The target is a GRAM domain-containing protein from Saccharomycetales.

Target sequence: MSINGVILKKDFHKYLGTNELPFVVSSDGLEELKFKTRSARQSLSISTQKDVKEGRININASDGYVYLTTKRLVFITATQGDLESFVIDLNLAPILQLTHKLQAPWFGANYWQFLFFSAPSPSIASDGFPKNEYFKGELRFLDGGLFEFVDVLNKVLNDVVNNREIDDELPSYSSR

Starting minibinder sequence: NNSSNDEALDDALNDTFTVEVYNIKGKDHITPSFGDMSAPFIAKSEDDAERKLEYYKPKFRIEAIKRALQ

In silico complex, binder last:
Amino acid sequence: MSINGVILKKDFHKYLGTNELPFVVSSDGLEELKFKTRSARQSLSISTQKDVKEGRININASDGYVYLTTKRLVFITATQGDLESFVIDLNLAPILQLTHKLQAPWFGANYWQFLFFSAPSPSIASDGFPKNEYFKGELRFLDGGLFEFVDVLNKVLNDVVNNREIDDELPSYSSR
Amino acid sequence: NNSSNDEALDDALNDTFTVEVYNIKGKDHITPSFGDMSAPFIAKSEDDAERKLEYYKPKFRIEAIKRALQ
């Protein structure tokens, strides 16, 4: 998880809601876009889950764009919020103890909820958060796309596991 | 653990249920759940999923209230 950690392109606002990404993807050519929202009608909230005396967090962005790649979930605030961008590096999900579920309140719109632990190491895993604390995040899709987002997220997370399994297989040897 | 019927009733009146989503062969298998209650279904679209979830919300709420009063 990082606050303002994504590298935004120059004049990135002009790319929001277009076919061009407002942020720099990995230079290795292995990061592919899998999902994006067409409008800024998504909201993000992140808060400290437990009652803590120090490092209490309550971050809100009322409108922004959601992007999901093979490596990252990226939220970019469109007009106003407590952050410019928010990033989840999906390879760090185990270190962050990332869990997520779709929530259906008795009243109001359904939303995507995630929970994470601000792991102190590596320091970039939870950049911008007080360390060693539990947080709850909520992502609301006010113009549809919630279920598509969850479907694509589940596929991307499954591919991250499969890529690790492939990496754990016996490599080709320079043997006879 | 079990503190009181009033606490369980407050939870039942103001809580949410969890939804698990699995895409199998291009179709969403959706499982709304609350405690040990669940109602799995297959959705053909996001609108279908939202409509079916709205159908189950009051049913889960009623059952949660009944259990809190027992």

All structures and outcomes described here were computed, and none has been checked by experiment.

## Round 1: Lys57Met

Introduced into the starting binder, Lys57Met was a predicted setback for binding. It removed a positive charge from the binder's second helix. Neither version could be placed reliably on the target, so no contacts explained the result.

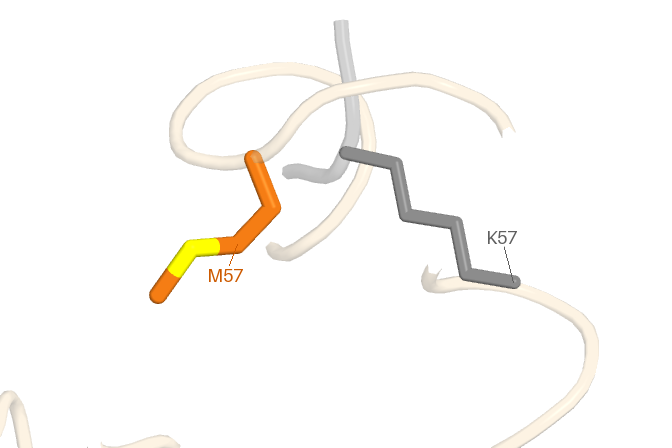
Lys57Met, with the old side chain in gray and the new in orange; target residues, blue in other close-ups, are too distant to appear. In every panel, a dashed line is a polar contact in that particular model; a bond that most other predictions lack is treated as absent in the text.

## Round 2: Phe17Tyr+Thr18Ser

The Phe17Tyr+Thr18Ser variant was expected to bind less tightly than the starting design, which remained the current lead. In the binder's first strand, position 17 gained a hydroxyl and position 18 lost a methyl. The binding mode stayed uncertain, and neither substitution could be singled out.

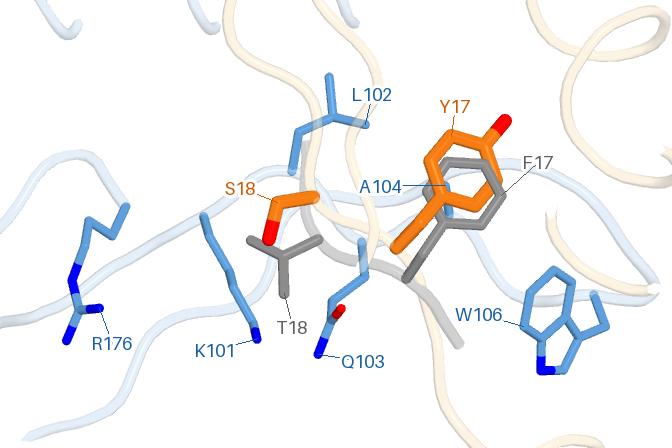
Phe17Tyr+Thr18Ser, with target Lys101 through Ala104, Trp106 and Arg176.

## Round 3: Phe17Pro

Predicted affinity for Phe17Pro was greatly improved, and the variant became the current lead. The binder now adopted a defined position, with Pro17 forming a backbone hydrogen bond to target Ala104 and resting against Ala104 and Trp106. A bulky aromatic ring here may have kept the binder's first strand from pairing with the target's strand.

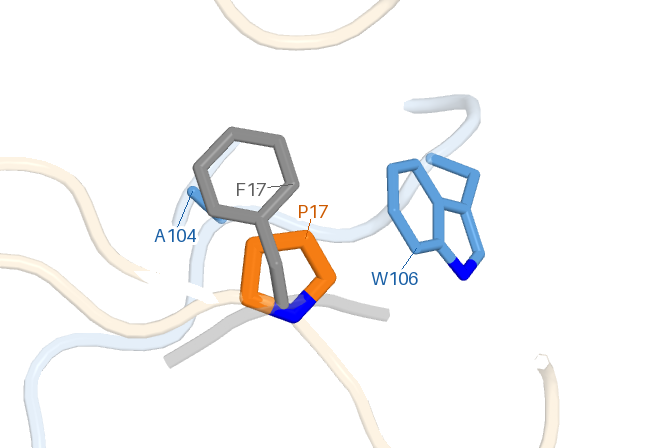
Phe17Pro, with target Ala104 and Trp106.

## Round 4: Arg61Met

According to the model, Arg61Met decreased binding, so arginine stayed. Both side chains reached from the binder's second helix to target Trp106 and Phe107, and binder Glu46 gained a contact with target Gly145. These contacts did not explain the loss, although arginine's flat, charged tip often suits aromatic rings.

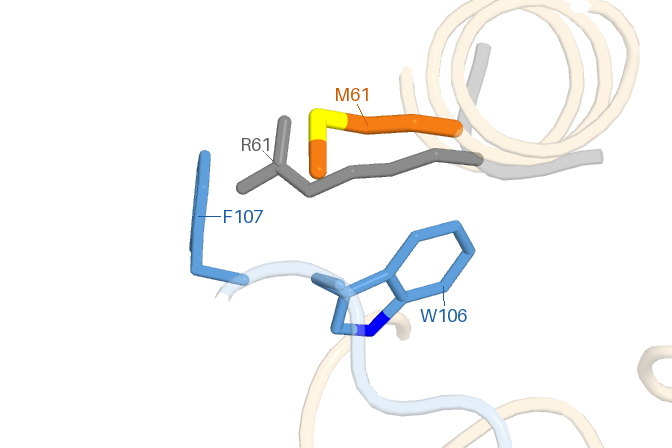
Arg61Met, with target Trp106 and Phe107.

## Round 5: Asp28Phe

Asp28Phe gave a better predicted binder and was carried forward. Aspartate, on the binder's second strand, had made no consistent target contact, whereas phenylalanine lay against target Phe147 and Glu148. It plausibly covered nonpolar surface while removing a negative charge near an acidic helix. Binder Asn23 also picked up target Asp151 and Lys155, and binder Glu46 shifted from target Gly144 to Gly145.

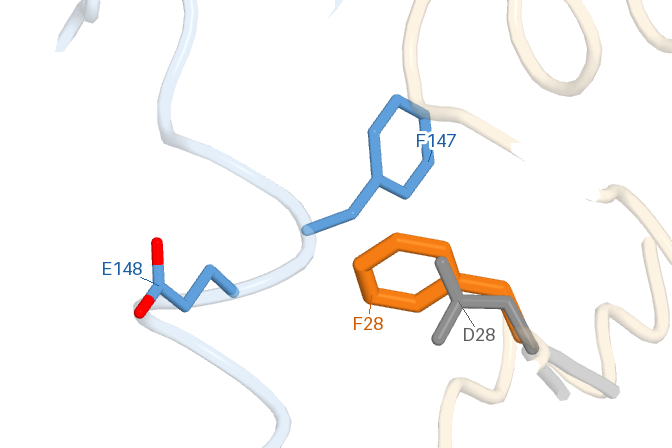
Asp28Phe, with target Phe147 and Glu148.

## Round 6: Pro17Met+Asn23Lys

Pro17Met+Asn23Lys strengthened the modelled interface, and both first-strand substitutions entered the current lead. Met17 preserved proline's contacts with target Ala104 and Trp106. Lys23 kept asparagine's contacts with target Asp151 and Lys155 and added a salt bridge to Glu148.

Elsewhere, binder Glu46 and Lys57 gained hydrogen bonds to the backbone of target Leu146 and Gly108, respectively, while binder Thr16 lost touch with target Gln103. The new charge pair may have helped, but the two substitutions' contributions could not be separated.

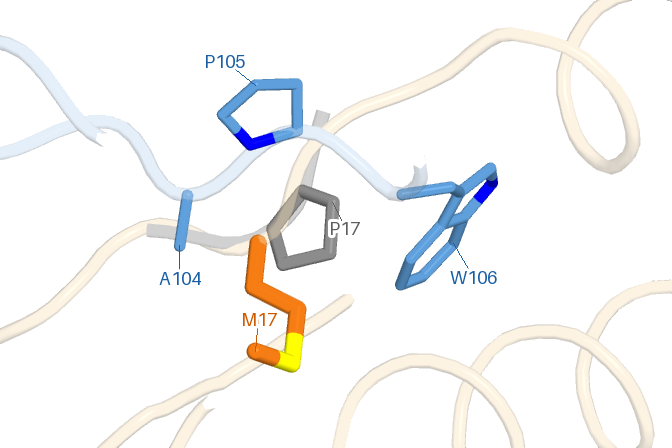
Pro17Met, with target Ala104, Pro105 and Trp106.

## Round 7: Glu46Leu

Introduced into the current lead, Glu46Leu was predicted to be neutral for binding and was not kept. Glutamate, on the binder's second helix, had hydrogen-bonded to the target backbone from Gly145 through Glu148, where a helix begins and exposed amide groups welcome a negative charge.

Leucine gave up those bonds and leaned on target Phe147, Glu148 and Asp151. Binder Val21 and Lys23 lost contacts, including the salt bridge, while binder Thr16 and Glu50 gained some. The gains apparently offset the losses.

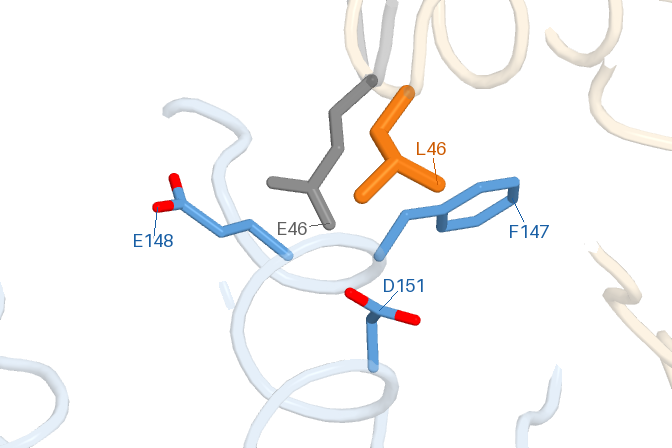
Glu46Leu, with target Phe147, Glu148 and Asp151.

## Round 8: Glu46Lys

The Glu46Lys variant was expected to bind far less tightly than the current lead. Lysine made none of glutamate's hydrogen bonds and only grazed target Phe147. Binder Val21, Lys23 and Glu50 also lost their respective links to target Val150, Glu148 and Asn110. Since leucine had been tolerated, the likely problem was a positive charge facing the partly positive start of the target helix.

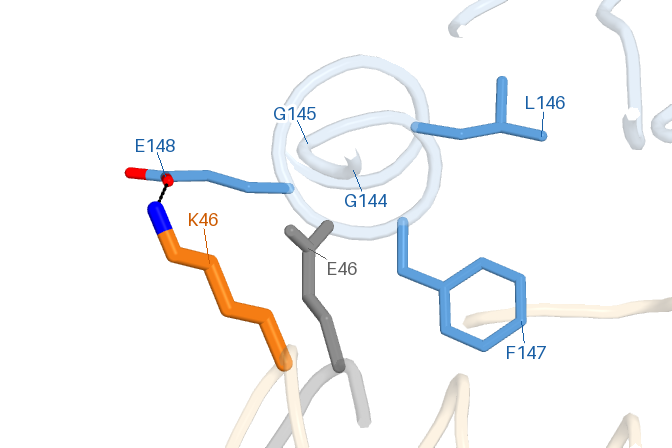
Glu46Lys, with target Gly144 through Glu148.

## Round 9: Met17Leu+Tyr22Ile

Predicted affinity for Met17Leu+Tyr22Ile was essentially unaltered, and neither first-strand substitution was adopted. Leu17 retained the backbone bond to target Ala104 and the contact with Trp106, though it no longer packed against Ala104. Tyr22 had only brushed target Asp151, and Ile22 was similarly peripheral beside Asp151 and Lys155.

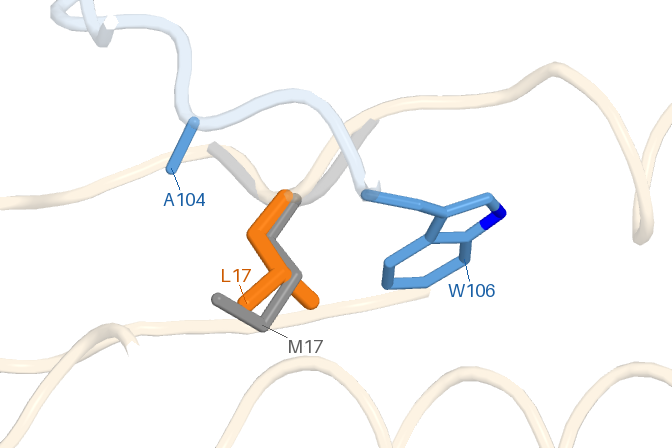
Met17Leu, with target Ala104 and Trp106.

## Round 10: Glu46Arg

According to the model, Glu46Arg sharply decreased binding, so glutamate stayed. Arginine lay along target Phe147, Glu148 and Asp151 and even formed a salt bridge with Asp151. However, it forfeited the bonds to the start of the helix and brought its charge close to target Lys155. Binder Val21, Lys23 and Phe28 each lost a contact too. As with lysine, positive charge seemed poorly suited to this site.

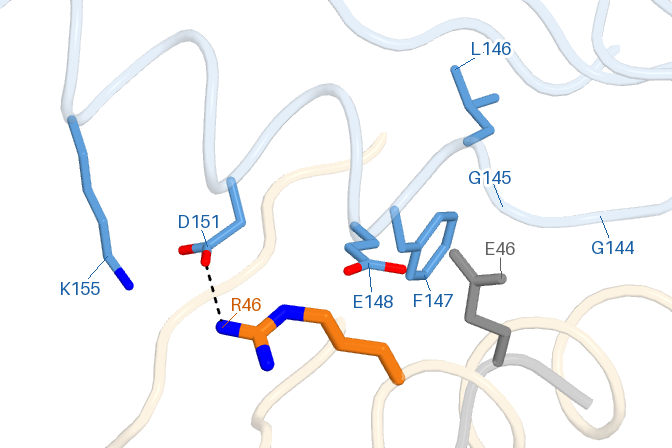
Glu46Arg, with target Gly144 through Glu148, Asp151 and Lys155.

## Round 11: Asp15Gly

Asp15Gly produced a better predicted binder, which became the current lead. In the loop before the binder's first strand, aspartate had already made a backbone hydrogen bond with target Trp106. With glycine, the bond joined the two main chains, and binder Thr16 regained contact with target Gln103. Glycine's conformational freedom may have let the loop fit the target more comfortably.

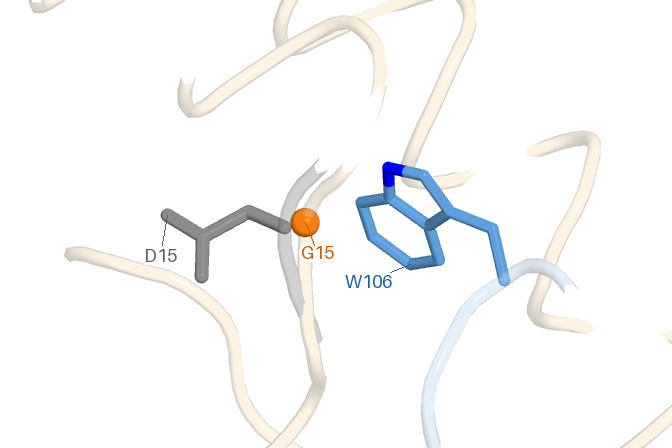
Asp15Gly, with target Trp106.

## Round 12: Phe28Trp

Phe28Trp left the modelled interface about as strong as before, and phenylalanine was retained. The larger ring still covered target Phe147 and Glu148 and extended to Asp151. Meanwhile, binder Lys23 lost its salt bridge and its packing against target Asp151, and binder Val21 parted from target Val150. The added bulk seemed to trade one set of contacts for another.

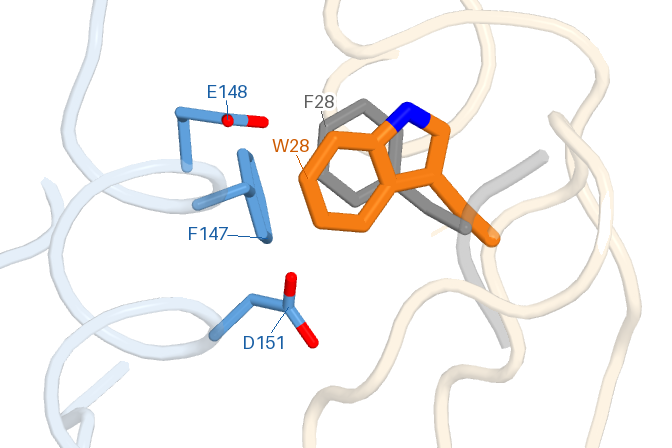
Phe28Trp, with target Phe147, Glu148 and Asp151.

## Round 13: Tyr22Asn

Introduced into the binder's first strand, Tyr22Asn was a neutral change for predicted binding and was set aside. Tyrosine had skimmed target Asp151, and asparagine made only glancing contact with Asp151 and Lys155. Exchanging a large ring for a small amide without effect suggested that this side chain contributed little.

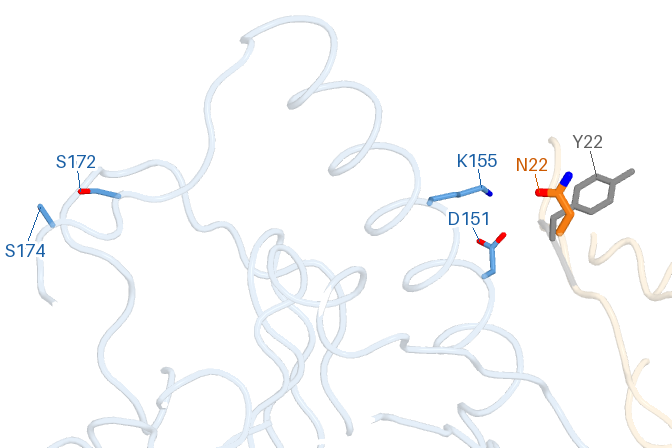
Tyr22Asn, with target Asp151, Lys155, Ser172 and Ser174.

## Round 14: Glu20Ala+Ala49Thr

The Glu20Ala+Ala49Thr variant was expected to bind about as well as the current lead and did not replace it. Position 20, on the binder's first strand, had no lasting target contact in either form. On the second helix, Thr49 met target Phe147 as alanine had, while binder Ile30 lost contact with that ring. There may have been little to gain from more bulk around it.

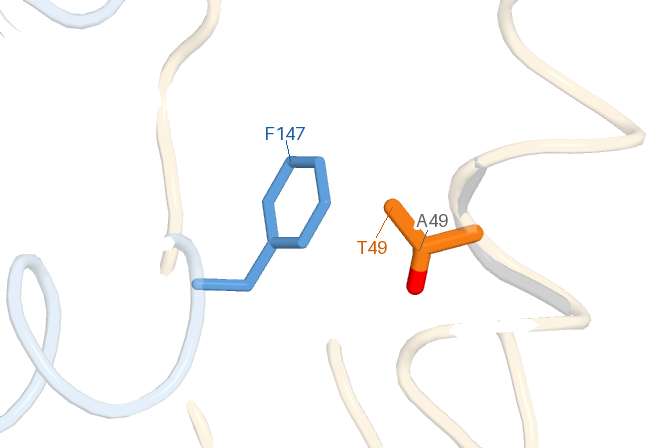
Ala49Thr, with target Phe147.

## Round 15: Met17Leu

Computed affinity for Met17Leu alone was effectively unchanged, so methionine stayed. Leucine reproduced both the backbone bond to target Ala104 and the packing against Ala104 and Trp106. Either aliphatic side chain appeared adequate at this strand position.

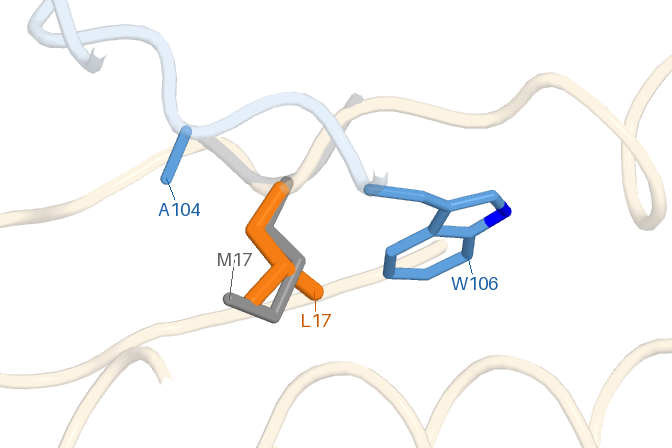
Met17Leu, with target Ala104 and Trp106.

## Round 16: Ser3Asp+Thr16Ile

According to the model, Ser3Asp+Thr16Ile left binding largely unaffected, and the pair was not carried forward. Neither serine nor aspartate engaged the target consistently from the binder's first helix. On the first strand, Ile16 kept threonine's contacts with target Gln103 and Pro105 but lost Ala104. Their shared branched shape may have mattered more than threonine's hydroxyl.

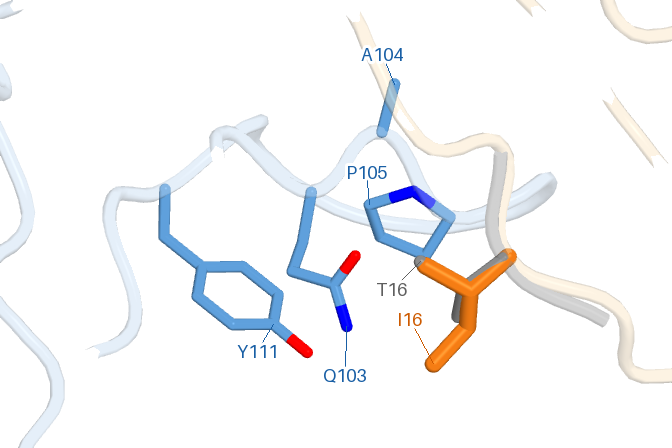
Thr16Ile, with target Gln103, Ala104, Pro105 and Tyr111.

## Round 17: Phe60Val

Phe60Val brought no appreciable change in predicted binding, and the current lead stood. Valine, on the binder's second helix, still touched target Trp106, and binder Leu53 gained a contact with target Ala104. A smaller nonpolar group seemed sufficient beside the tryptophan.

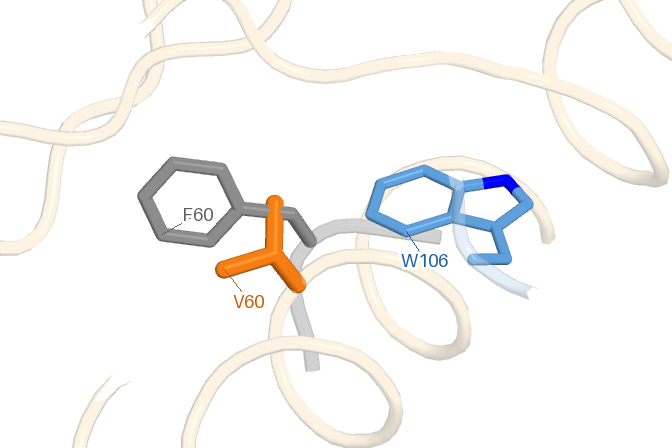
Phe60Val, with target Trp106.

## Round 18: Glu46Ile+Phe60Met

Glu46Ile+Phe60Met weakened the modelled interface and was dropped. Ile46 rested on target Phe147 and Glu148 without glutamate's hydrogen bonds, while Met60 maintained the contact with target Trp106. Binder Val21 lost target Val150, and binder Lys23 lost its bonds to target Glu148 and Asp151, although binder Glu54 gained one to target Asn110. The contacts pointed toward position 46, but neither substitution was tested alone.

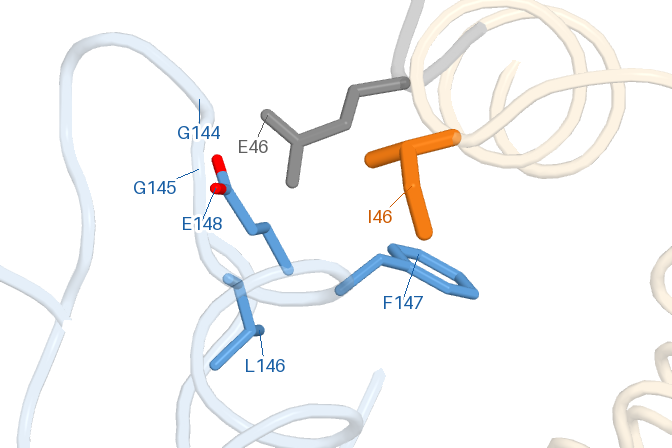
Glu46Ile, with target Gly144 through Glu148.

## The resulting design

The best design in the series was the lead from round 11, which differed from the start by Asp15Gly+Phe17Met+Asn23Lys+Asp28Phe. It was predicted to bind far better than the starting binder, with a confidently modelled interface.

Final sequence: NNSSNDEALDDALNGTMTVEVYKIKGKFHITPSFGDMSAPFIAKSEDDAERKLEYYKPKFRIEAIKRALQ

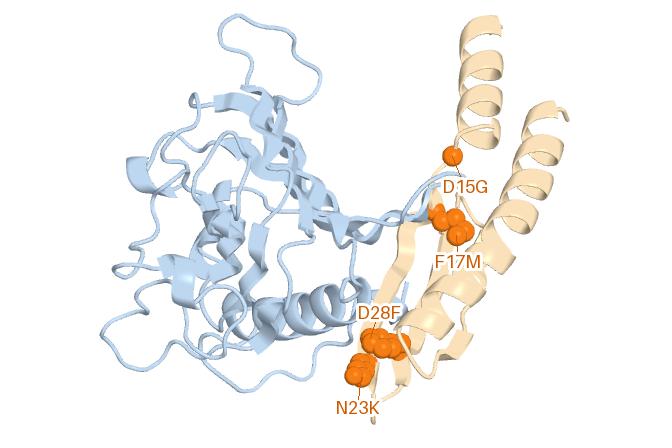
The final complex, with the target in pale blue, the binder in pale orange and the side chains that differ from the start as orange spheres.

## What this target wants from a binder

The predictions favored a binder strand paired with the target's backbone, joining binder Gly15, Met17 and Val19 to target Trp106, Ala104 and Leu102, respectively. Glycine was preferred to aspartate at position 15. Position 17 suited a nonaromatic, nonpolar residue such as methionine, leucine or proline, whereas designs with phenylalanine or tyrosine there found no reliable placement.

Two target rings anchored the modelled packing. Trp106 was surrounded by binder Met17, Phe34, Lys57, Phe60 and Arg61, and Phe147 by binder Val21, Phe28, Ile30, Ala49 and Leu53, among others. Binder position 28 did better with an aromatic ring than with aspartate, while position 60 accepted the smaller valine. Lys57 and Arg61 were each preferred to methionine, though Lys57 was tested only in the starting design.

Along the target helix, the best design placed binder Lys23 beside target Glu148 and Asp151, and binder Glu46 against the exposed backbone of the first turn. Binder positions 3, 20 and 22 appeared to matter little. At position 46, the predictions favored glutamate or leucine about equally, and the clearest thing to avoid was a positively charged side chain.